How can a small binder grip a surface where hydrophobic side chains lie among charged ones? This site on a bacterial DUF6883 domain-containing protein offers valines, an isoleucine and tyrosines, with lysines, histidines and acidic residues close by. A partner must cover the nonpolar parts while compensating the polar groups for the water they lose.

Target sequence: MKLPNPSKTFIDDNKLAGYSLNVNHDEGKHKARVFKSALNLTIDNIEELKQALLEAVKTYEAILDKANSYGQKYIIDFPLTRDNKTAIVHSVWIVRNDENFPRLVTCYLL

Starting minibinder, 78 residues: SEEAMLEMRKFEVRSMVKMVEKYGKKATGKKAKAERKPFYKAVDAFRAEKRPSEDLAIDAELAKDDAMEAIEEDLKSQ

A model of the two together, with the target as the first chain:
């Protein structure tokens, strides 16, 4: 199924590898290492990941996941190719109970 | 691997707890304190499982986001 209002998708830049607070942010560093090793993708090209996520919301089917007290969760797994390497991005989205657009919760490579 | 993903979830939840504790020490307002209670409840639910699911980790992360927003607002108002 497709997510509602994909053109209104929200991605907090702080979510993408936690770089706004600290480049060595503990929460994001393991995910960042996998992005670098698998796709040579680092903070210098974080906008490329953001655009890939925004495009994925528009073009890939989402899997309905469990709802919680915050809202309805969805999963989009999609391929990303960079520097002749391809990996699957696992992205988790929520449509919060009081909102009507997808909000990125987290993403990482499978 | 499934084991690598499980260890990643555990590490991330520990990191969330460290973040909320670090910044929460300075955020002493009633609202900031109240807003992190759901986070600690979600962490308890995560830690109650021997092999916590991604859903439990995501629930904790959503609660962390709300807790951190309240902490940041409190610190800004000081």
């Amino acid at each position: 199924m497709k997510l509602p209002n994909p053109s209104k998708t929200f991605i907090d830049d702080n979510k993408l590898a936690g770089y706004s607070l600290n480049v060595n942010h503990d929460e994001g560093k393991h995910k960042a290492r996998v992005f670098k090793s698998a796709l040579n993708l680092t903070i210098d090209n974080i906008e490329e990941l953001k655009q890939a996520l925004l495009e994925a919301v528009k073009t890939y089917e989402a899997i309905l996941d469990k709802a919680n007290s915050y809202g309805q969760k969805y999963i989009i797994d999609f391929p990303l190719t960079r520097d002749n390497k391809t990996a699957i991005v696992h992205s988790v989205w929520i449509v919060r109970n009081d909102e009507n657009f997808p909000r990125l919760v987290t993403c990482y490579l499978l | 691997s499934e084991e690598a993903m499980l260890e990643m979830r555990k590490f991330e939840v520990r990191s969330m707890v460290k973040m909320v504790e670090k910044y929460g020490k300075k955020a002493t307002g009633k609202k900031a304190k109240a807003e992190r209670k759901p986070f600690y409840k979600a962490v308890d639910a995560f830690r109650a499982e021997k092999r916590p699911s991604e859903d439990l980790a995501i629930d904790a992360e959503l609660a962390k986001d709300d807790a951190m927003e309240a902490i940041e607002e409190d610190l800004k108002s000081q």

Every structure and binding outcome here is computed rather than measured. Each round makes one or more swaps in the reference, the best design so far, which meets the site through helices 1 and 3. Target residues are labelled as such, and all others belong to the binder.

## Round 1: E54W

Does E54W compromise recognition of the target?

Prediction: Yes, severely. In helix 3, E54 hydrogen-bonds to target H90 and Y108, whereas the tryptophan variant has no reliable placement. Losing those bonds, adding bulk, or both may be responsible. The reference keeps E54.

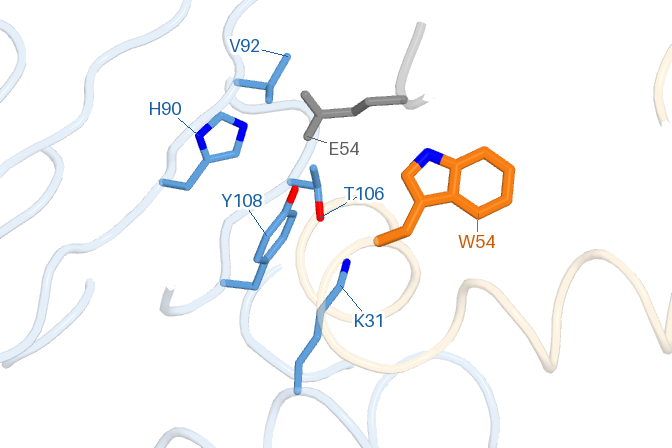
E54W overlaid on the reference pose, with the old side chain gray, the new one orange, and target K31, H90, V92, T106 and Y108 blue. Each close-up shows one of several predicted models, with close polar atoms joined by dashes; some don't hold up in repeat predictions, and the text doesn't count them.

## Round 2: I58H

Does I58H render the binder less effective at binding the target?

Prediction: Yes, far less effective. I58 in helix 3 rests against target V92, V105 and T106, and no convincing complex emerges with histidine. A polar ring probably suits this largely hydrophobic patch poorly. The swap is dropped.

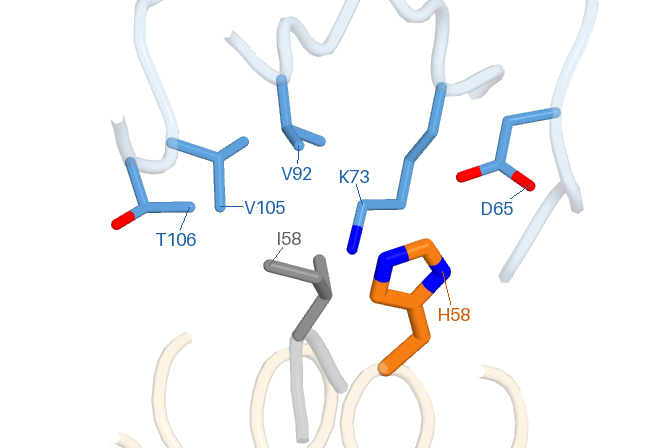
I58H with target D65, K73, V92, V105 and T106.

## Round 3: I58E+L62M+D65E

What does I58E+L62M+D65E do to the interaction with the target?

Prediction: It loosens it greatly. Along helix 3, I58 covers the target's valine patch, L62 touches target Y70, I94 and V105, and D65 pairs with target K15. The variant cannot be placed confidently and is discarded. Burying a charge at 58 is a plausible cause, though the swaps are not separated.

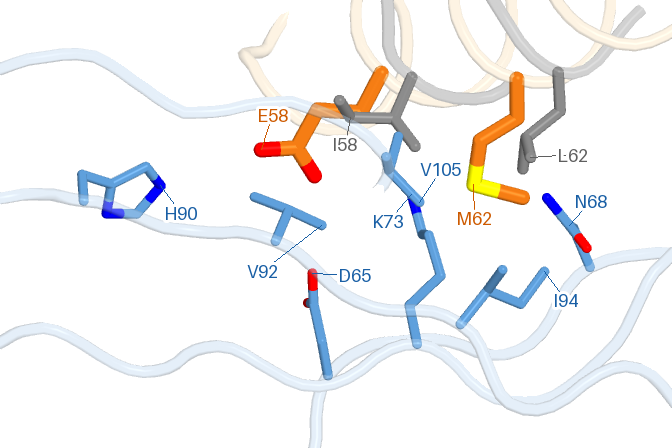
I58E and L62M near target K73, V92, I94 and V105.

## Round 4: D59R

Judge the D59R variant: does binding to the target drop?

Prediction: Yes, sharply. D59 in helix 3 hydrogen-bonds to target N68 and forms a salt bridge with target K73. Arginine leaves the binding geometry uncertain, perhaps because attraction to that lysine becomes repulsion. D59 stays.

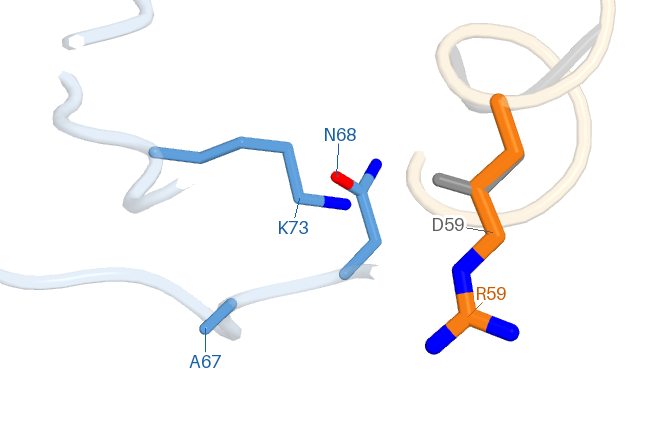
D59R overlaid on the reference pose, with target A67, N68 and K73.

## Round 5: M16N

Does M16N compromise recognition of the target?

Prediction: Yes, badly. M16 in helix 1 only grazes target E27, so the contacts do not explain why asparagine yields no dependable complex. Methionine might support the binder's own fold, and it is retained.

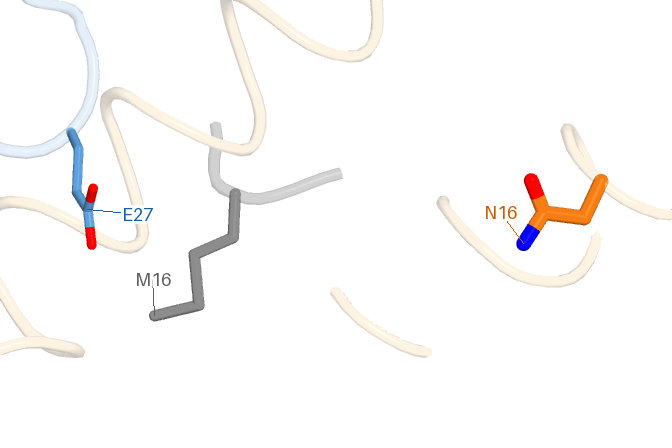
M16N overlaid on the reference pose, with target E27.

## Round 6: E12L

Does E12L render the binder less effective?

Prediction: Yes, much less effective. E12 in helix 1 forms a salt bridge with target K31. Leucine cannot balance that charge, which may be why the variant finds no clear seat on the target. The reference stands.

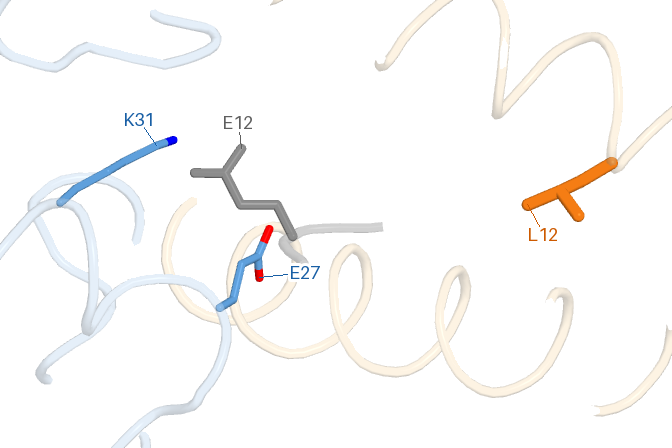
E12L overlaid on the reference pose, with target E27 and K31.

## Round 7: M5W+E12D+D55W

What does M5W+E12D+D55W do to the interaction?

Prediction: It loosens it drastically. M5 lies against target Y108 and L110, E12 pairs with target K31, and D55 bridges to target K66 and K73. The variant lacks a trustworthy pose and is set aside. Added bulk, a shorter acid at 12 or the charge lost at 55 could each contribute.

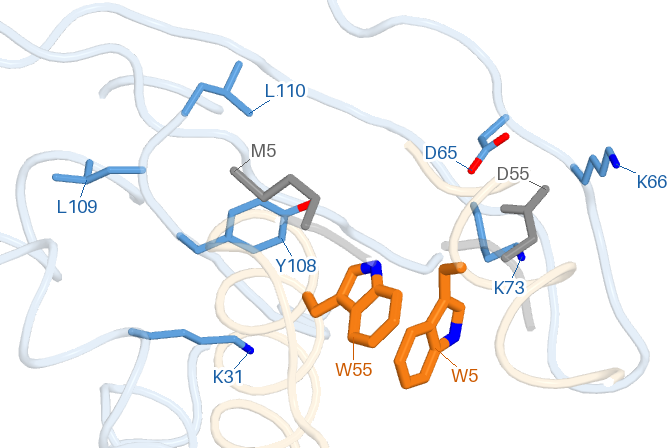
M5W and D55W overlaid on the reference pose, near target K66, K73, Y108 and L110.

## Round 8: A63W

Judge the A63W variant: does binding drop?

Prediction: Yes, steeply. A63 in helix 3 just brushes target Y70, and tryptophan gives no settled arrangement. There may be too little room for its large ring. Alanine stays.

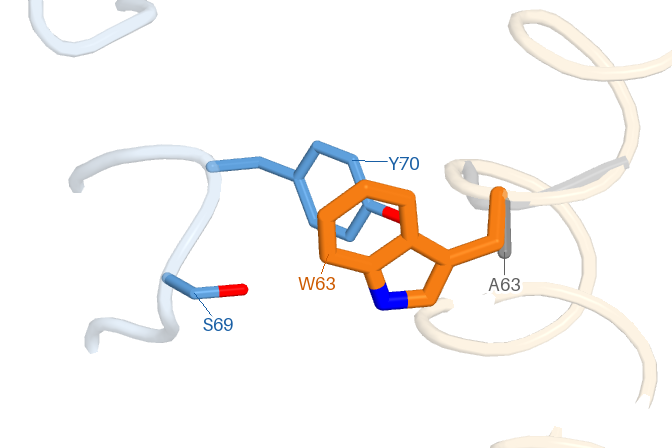
A63W overlaid on the reference pose, with target S69 and Y70.

## Round 9: R9M

Does R9M compromise recognition of the target?

Prediction: No, recognition improves. Neither residue at this helix 1 position keeps a lasting contact with the target, so the contacts leave the gain unexplained. Removing a positive charge near a lysine-rich surface may help. This variant becomes the reference.

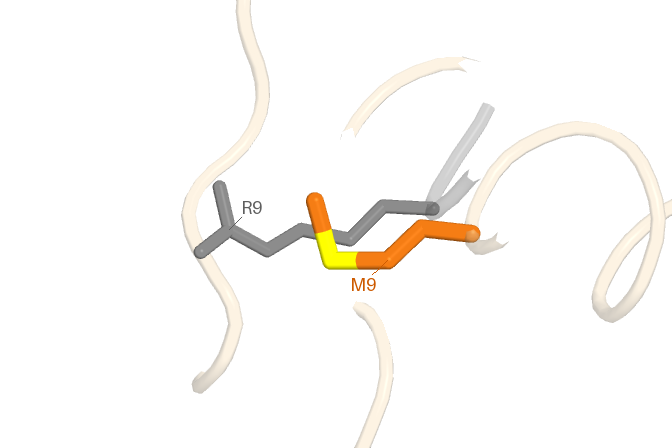
R9M, with no target residue close enough to draw.

## Round 10: M8Q+F11S+I58V

Does M8Q+F11S+I58V render the binder less effective?

Prediction: No, more effective. In helix 1, M8 touches only target Y108, while Q8 fits against target K31, V34, Y108 and L109 and hydrogen-bonds to the backbone of that leucine. S11 keeps the contact F11 makes with target H30 and adds hydrogen bonds to the backbone of target G28 and K31. In helix 3, the smaller V58 holds target V92 but gives up target V105.

Elsewhere, M5, E7 and M9 now reach target H90, H30 and Y108 respectively, and E54 loses its bond to target Y108. The new backbone bonds may anchor helix 1, but this round credits no single swap. All three enter the reference.

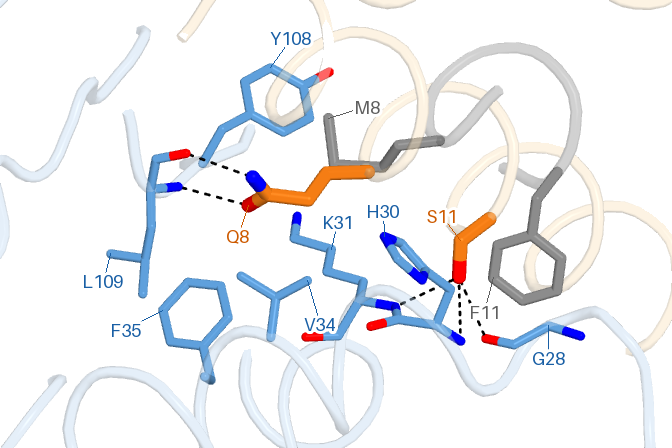
M8Q and F11S near target G28, H30, K31, V34, Y108 and L109.

## Round 11: S11L

What does S11L do to the interaction with the target?

Prediction: Nothing notable; the interaction holds. Leucine still touches target H30 but forfeits serine's bonds to the target backbone. E7 also leaves target H30, and Q8 leaves target K31. The serine's bonds therefore seem dispensable, or are offset by leucine's packing. The reference keeps S11.

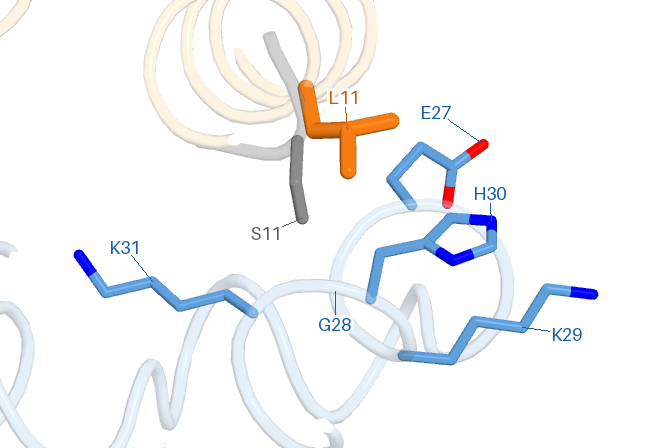
S11L with target E27, G28, K29, H30 and K31.

## Round 12: S11R

Judge the S11R variant: does binding drop?

Prediction: Yes, a long way. Arginine trades serine's backbone bonds for a hydrogen bond to target H30. Helix 3 gains contacts, including a salt bridge from D59 to target K73, but M5, E7 and Q8 lose target H90, H30 and V34 respectively. Since leucine is tolerated, a long, positive side chain near target K29 and K31 is the likely problem. S11 remains.

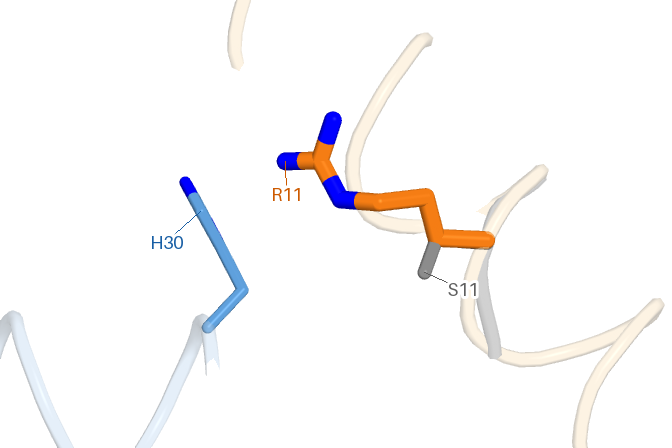
S11R beside target H30, with the old binder laid onto the new pose.

## Round 13: E61N

Does E61N compromise recognition of the target?

Prediction: No, recognition improves. E61 in helix 3 forms a salt bridge with target K15 and leans on target V105. Asparagine keeps that packing, holds the lysine by a hydrogen bond, and also bonds to the backbone of target V105. An amide can both donate and accept hydrogen bonds, which probably suits this spot better than a carboxylate that only accepts. N61 joins the reference.

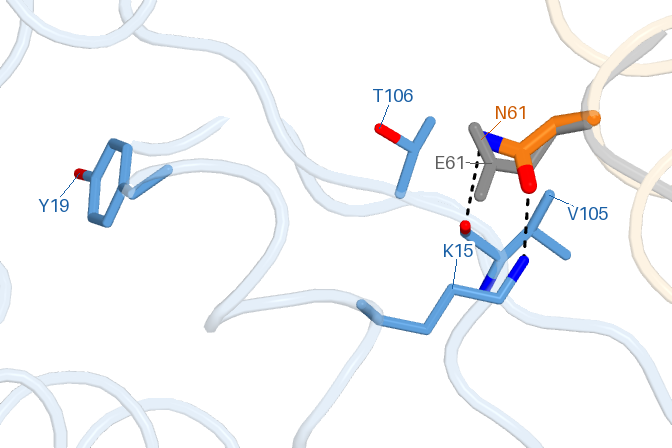
E61N with target K15, Y19, V105 and T106.

## Round 14: K18Y

Does K18Y render the binder less effective?

Prediction: No; about equally effective. K18 in helix 1 rests against target E27, and tyrosine touches both that residue and target H25. The extra contact brings no clear benefit, so K18 stays.

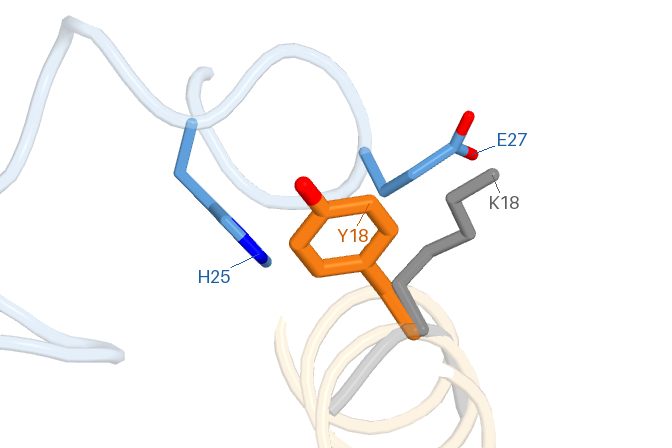
K18Y with target H25 and E27.

## Round 15: M9E+K18Y+E54Y

What does M9E+K18Y+E54Y do to the interaction?

Prediction: It loosens it severely. In the reference, M9 meets target Y108, K18 meets target E27, and E54 hydrogen-bonds to target H90. The variant has no credible bound position and is rejected. K18Y is neutral alone, so suspicion falls on the new charge at 9, the aromatic ring at 54, or both.

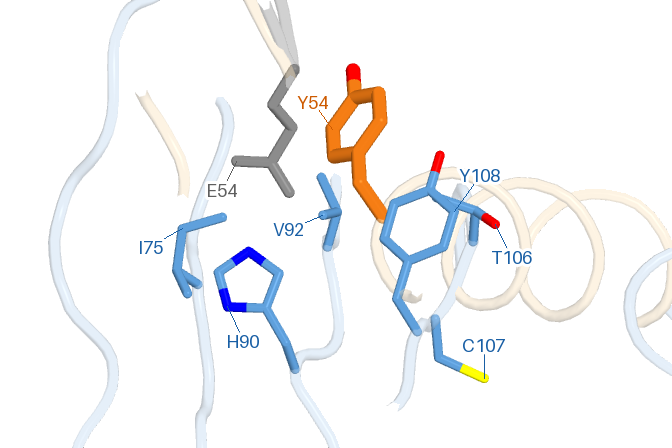
E54Y overlaid on the reference pose, near target I75, H90, V92 and Y108.

## Round 16: Q8M+M9R+M19E

Judge the Q8M+M9R+M19E variant: does binding drop?

Prediction: Yes, it drops. M8 retains target K31 and Y108 but loses target V34 and the backbone bond to target L109. R9 gives up methionine's contact with target Y108, as E12 also lets go of that ring. Position 19, also in helix 1, engages the target steadily in neither form. New contacts, including a salt bridge from K18 to target E27, apparently do not compensate. The swaps' shares are unresolved, and the reference stands.

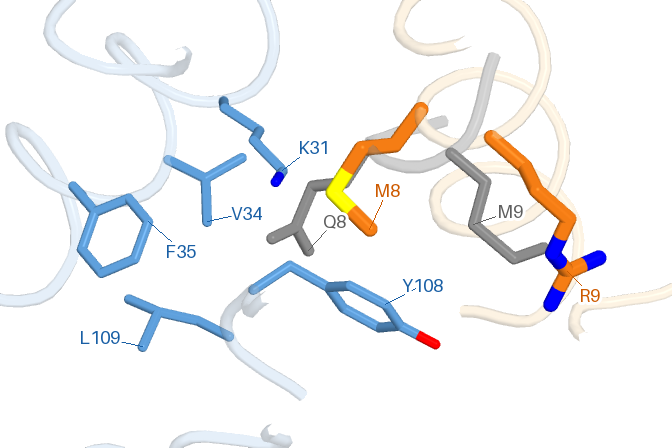
Q8M and M9R with target K31, V34, F35, Y108 and L109.

## Round 17: A63L

Does A63L compromise recognition of the target?

Prediction: Yes, heavily. Alanine hardly reaches target Y70, yet leucine leaves the complex ill-defined. Taken with the tryptophan result, this suggests that position 63 needs to stay small. A63 is kept.

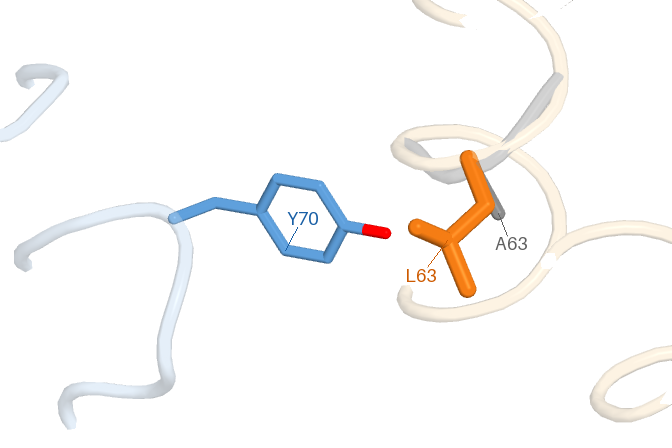
A63L overlaid on the reference pose, with target Y70.

## Round 18: Q8M

Does Q8M alone render the binder less effective?

Prediction: Yes, less effective. Methionine matches glutamine's packing against target K31, V34 and Y108 and adds target H30, but the backbone bond to target L109 disappears. M5 loses target H90, and target Y108 gains a bond from E54 while losing its bond from E12 and its contact with M9. Packing seems a poor substitute for the amide, and Q8 stays.

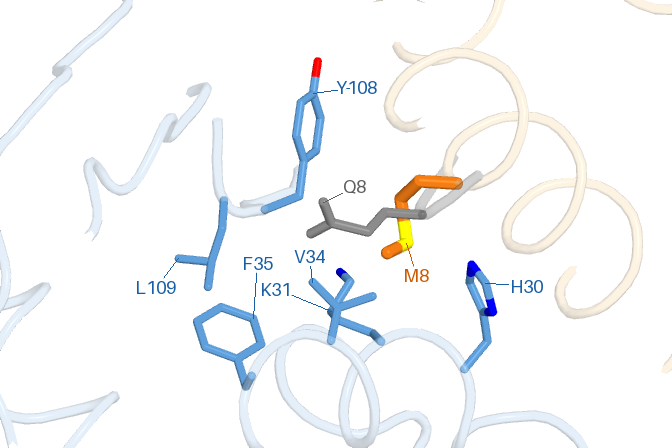
Q8M near target H30, K31, V34, Y108 and L109.

## Round 19: Q8F

What does Q8F do to the interaction with the target?

Prediction: It loosens it greatly. Phenylalanine touches target H30, K31 and Y108 but loses both target V34 and the bond to target L109. Neighbouring contacts shift much as they do with methionine, so the larger penalty may reflect a rigid ring fitting worse than a flexible chain. The swap is dropped.

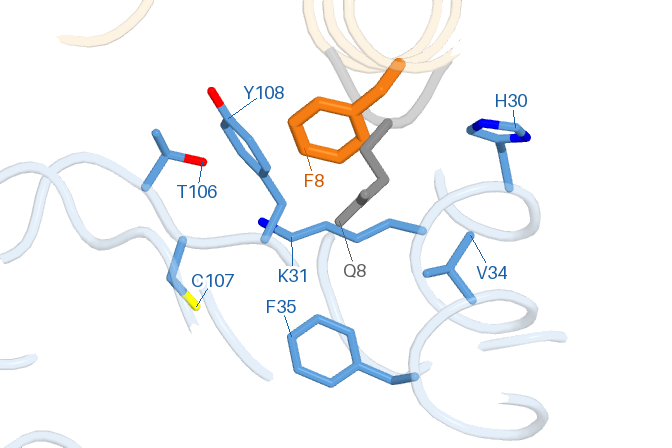
Q8F near target H30, K31, V34, F35 and Y108.

## What does this target want from a binder?

The best design is the reference from round 13. It carries M8Q+R9M+F11S+I58V+E61N and is predicted to bind far better than the start.

Final sequence: SEEAMLEQMKSEVRSMVKMVEKYGKKATGKKAKAERKPFYKAVDAFRAEKRPSEDLAVDANLAKDDAMEAIEEDLKSQ

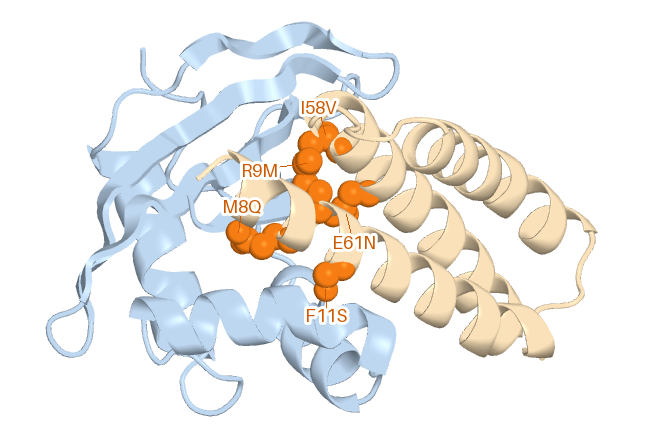
The final complex, with the target pale blue, the binder pale orange and the side chains that differ from the start as orange spheres.

The predictions favor amides that reach the target's backbone: Q8 to target L109 and N61 to target V105. They also favor modest hydrophobic side chains in helix 3, with V58 on target V92 and L62 against target Y70, I94 and V105. In helix 1, M5 and M9 meet target Y108, and methionine is preferred to arginine at 9.

Around these contacts, the favored design presents acids: E12 to target K31, E54 to target H90, D55 to target K66 and K73, D59 to target N68, D65 to target K15 and D66 to target R96. Single swaps support the importance of E12, E54 and D59.

Position 11 accepts serine or leucine, and 18 accepts lysine or tyrosine. The predictions argue against arginine at 11 or 59, methionine or phenylalanine at 8, histidine at 58, tryptophan at 54, bulk at 63 and asparagine at 16. The last two suggest that a residue can matter even when it scarcely meets the target.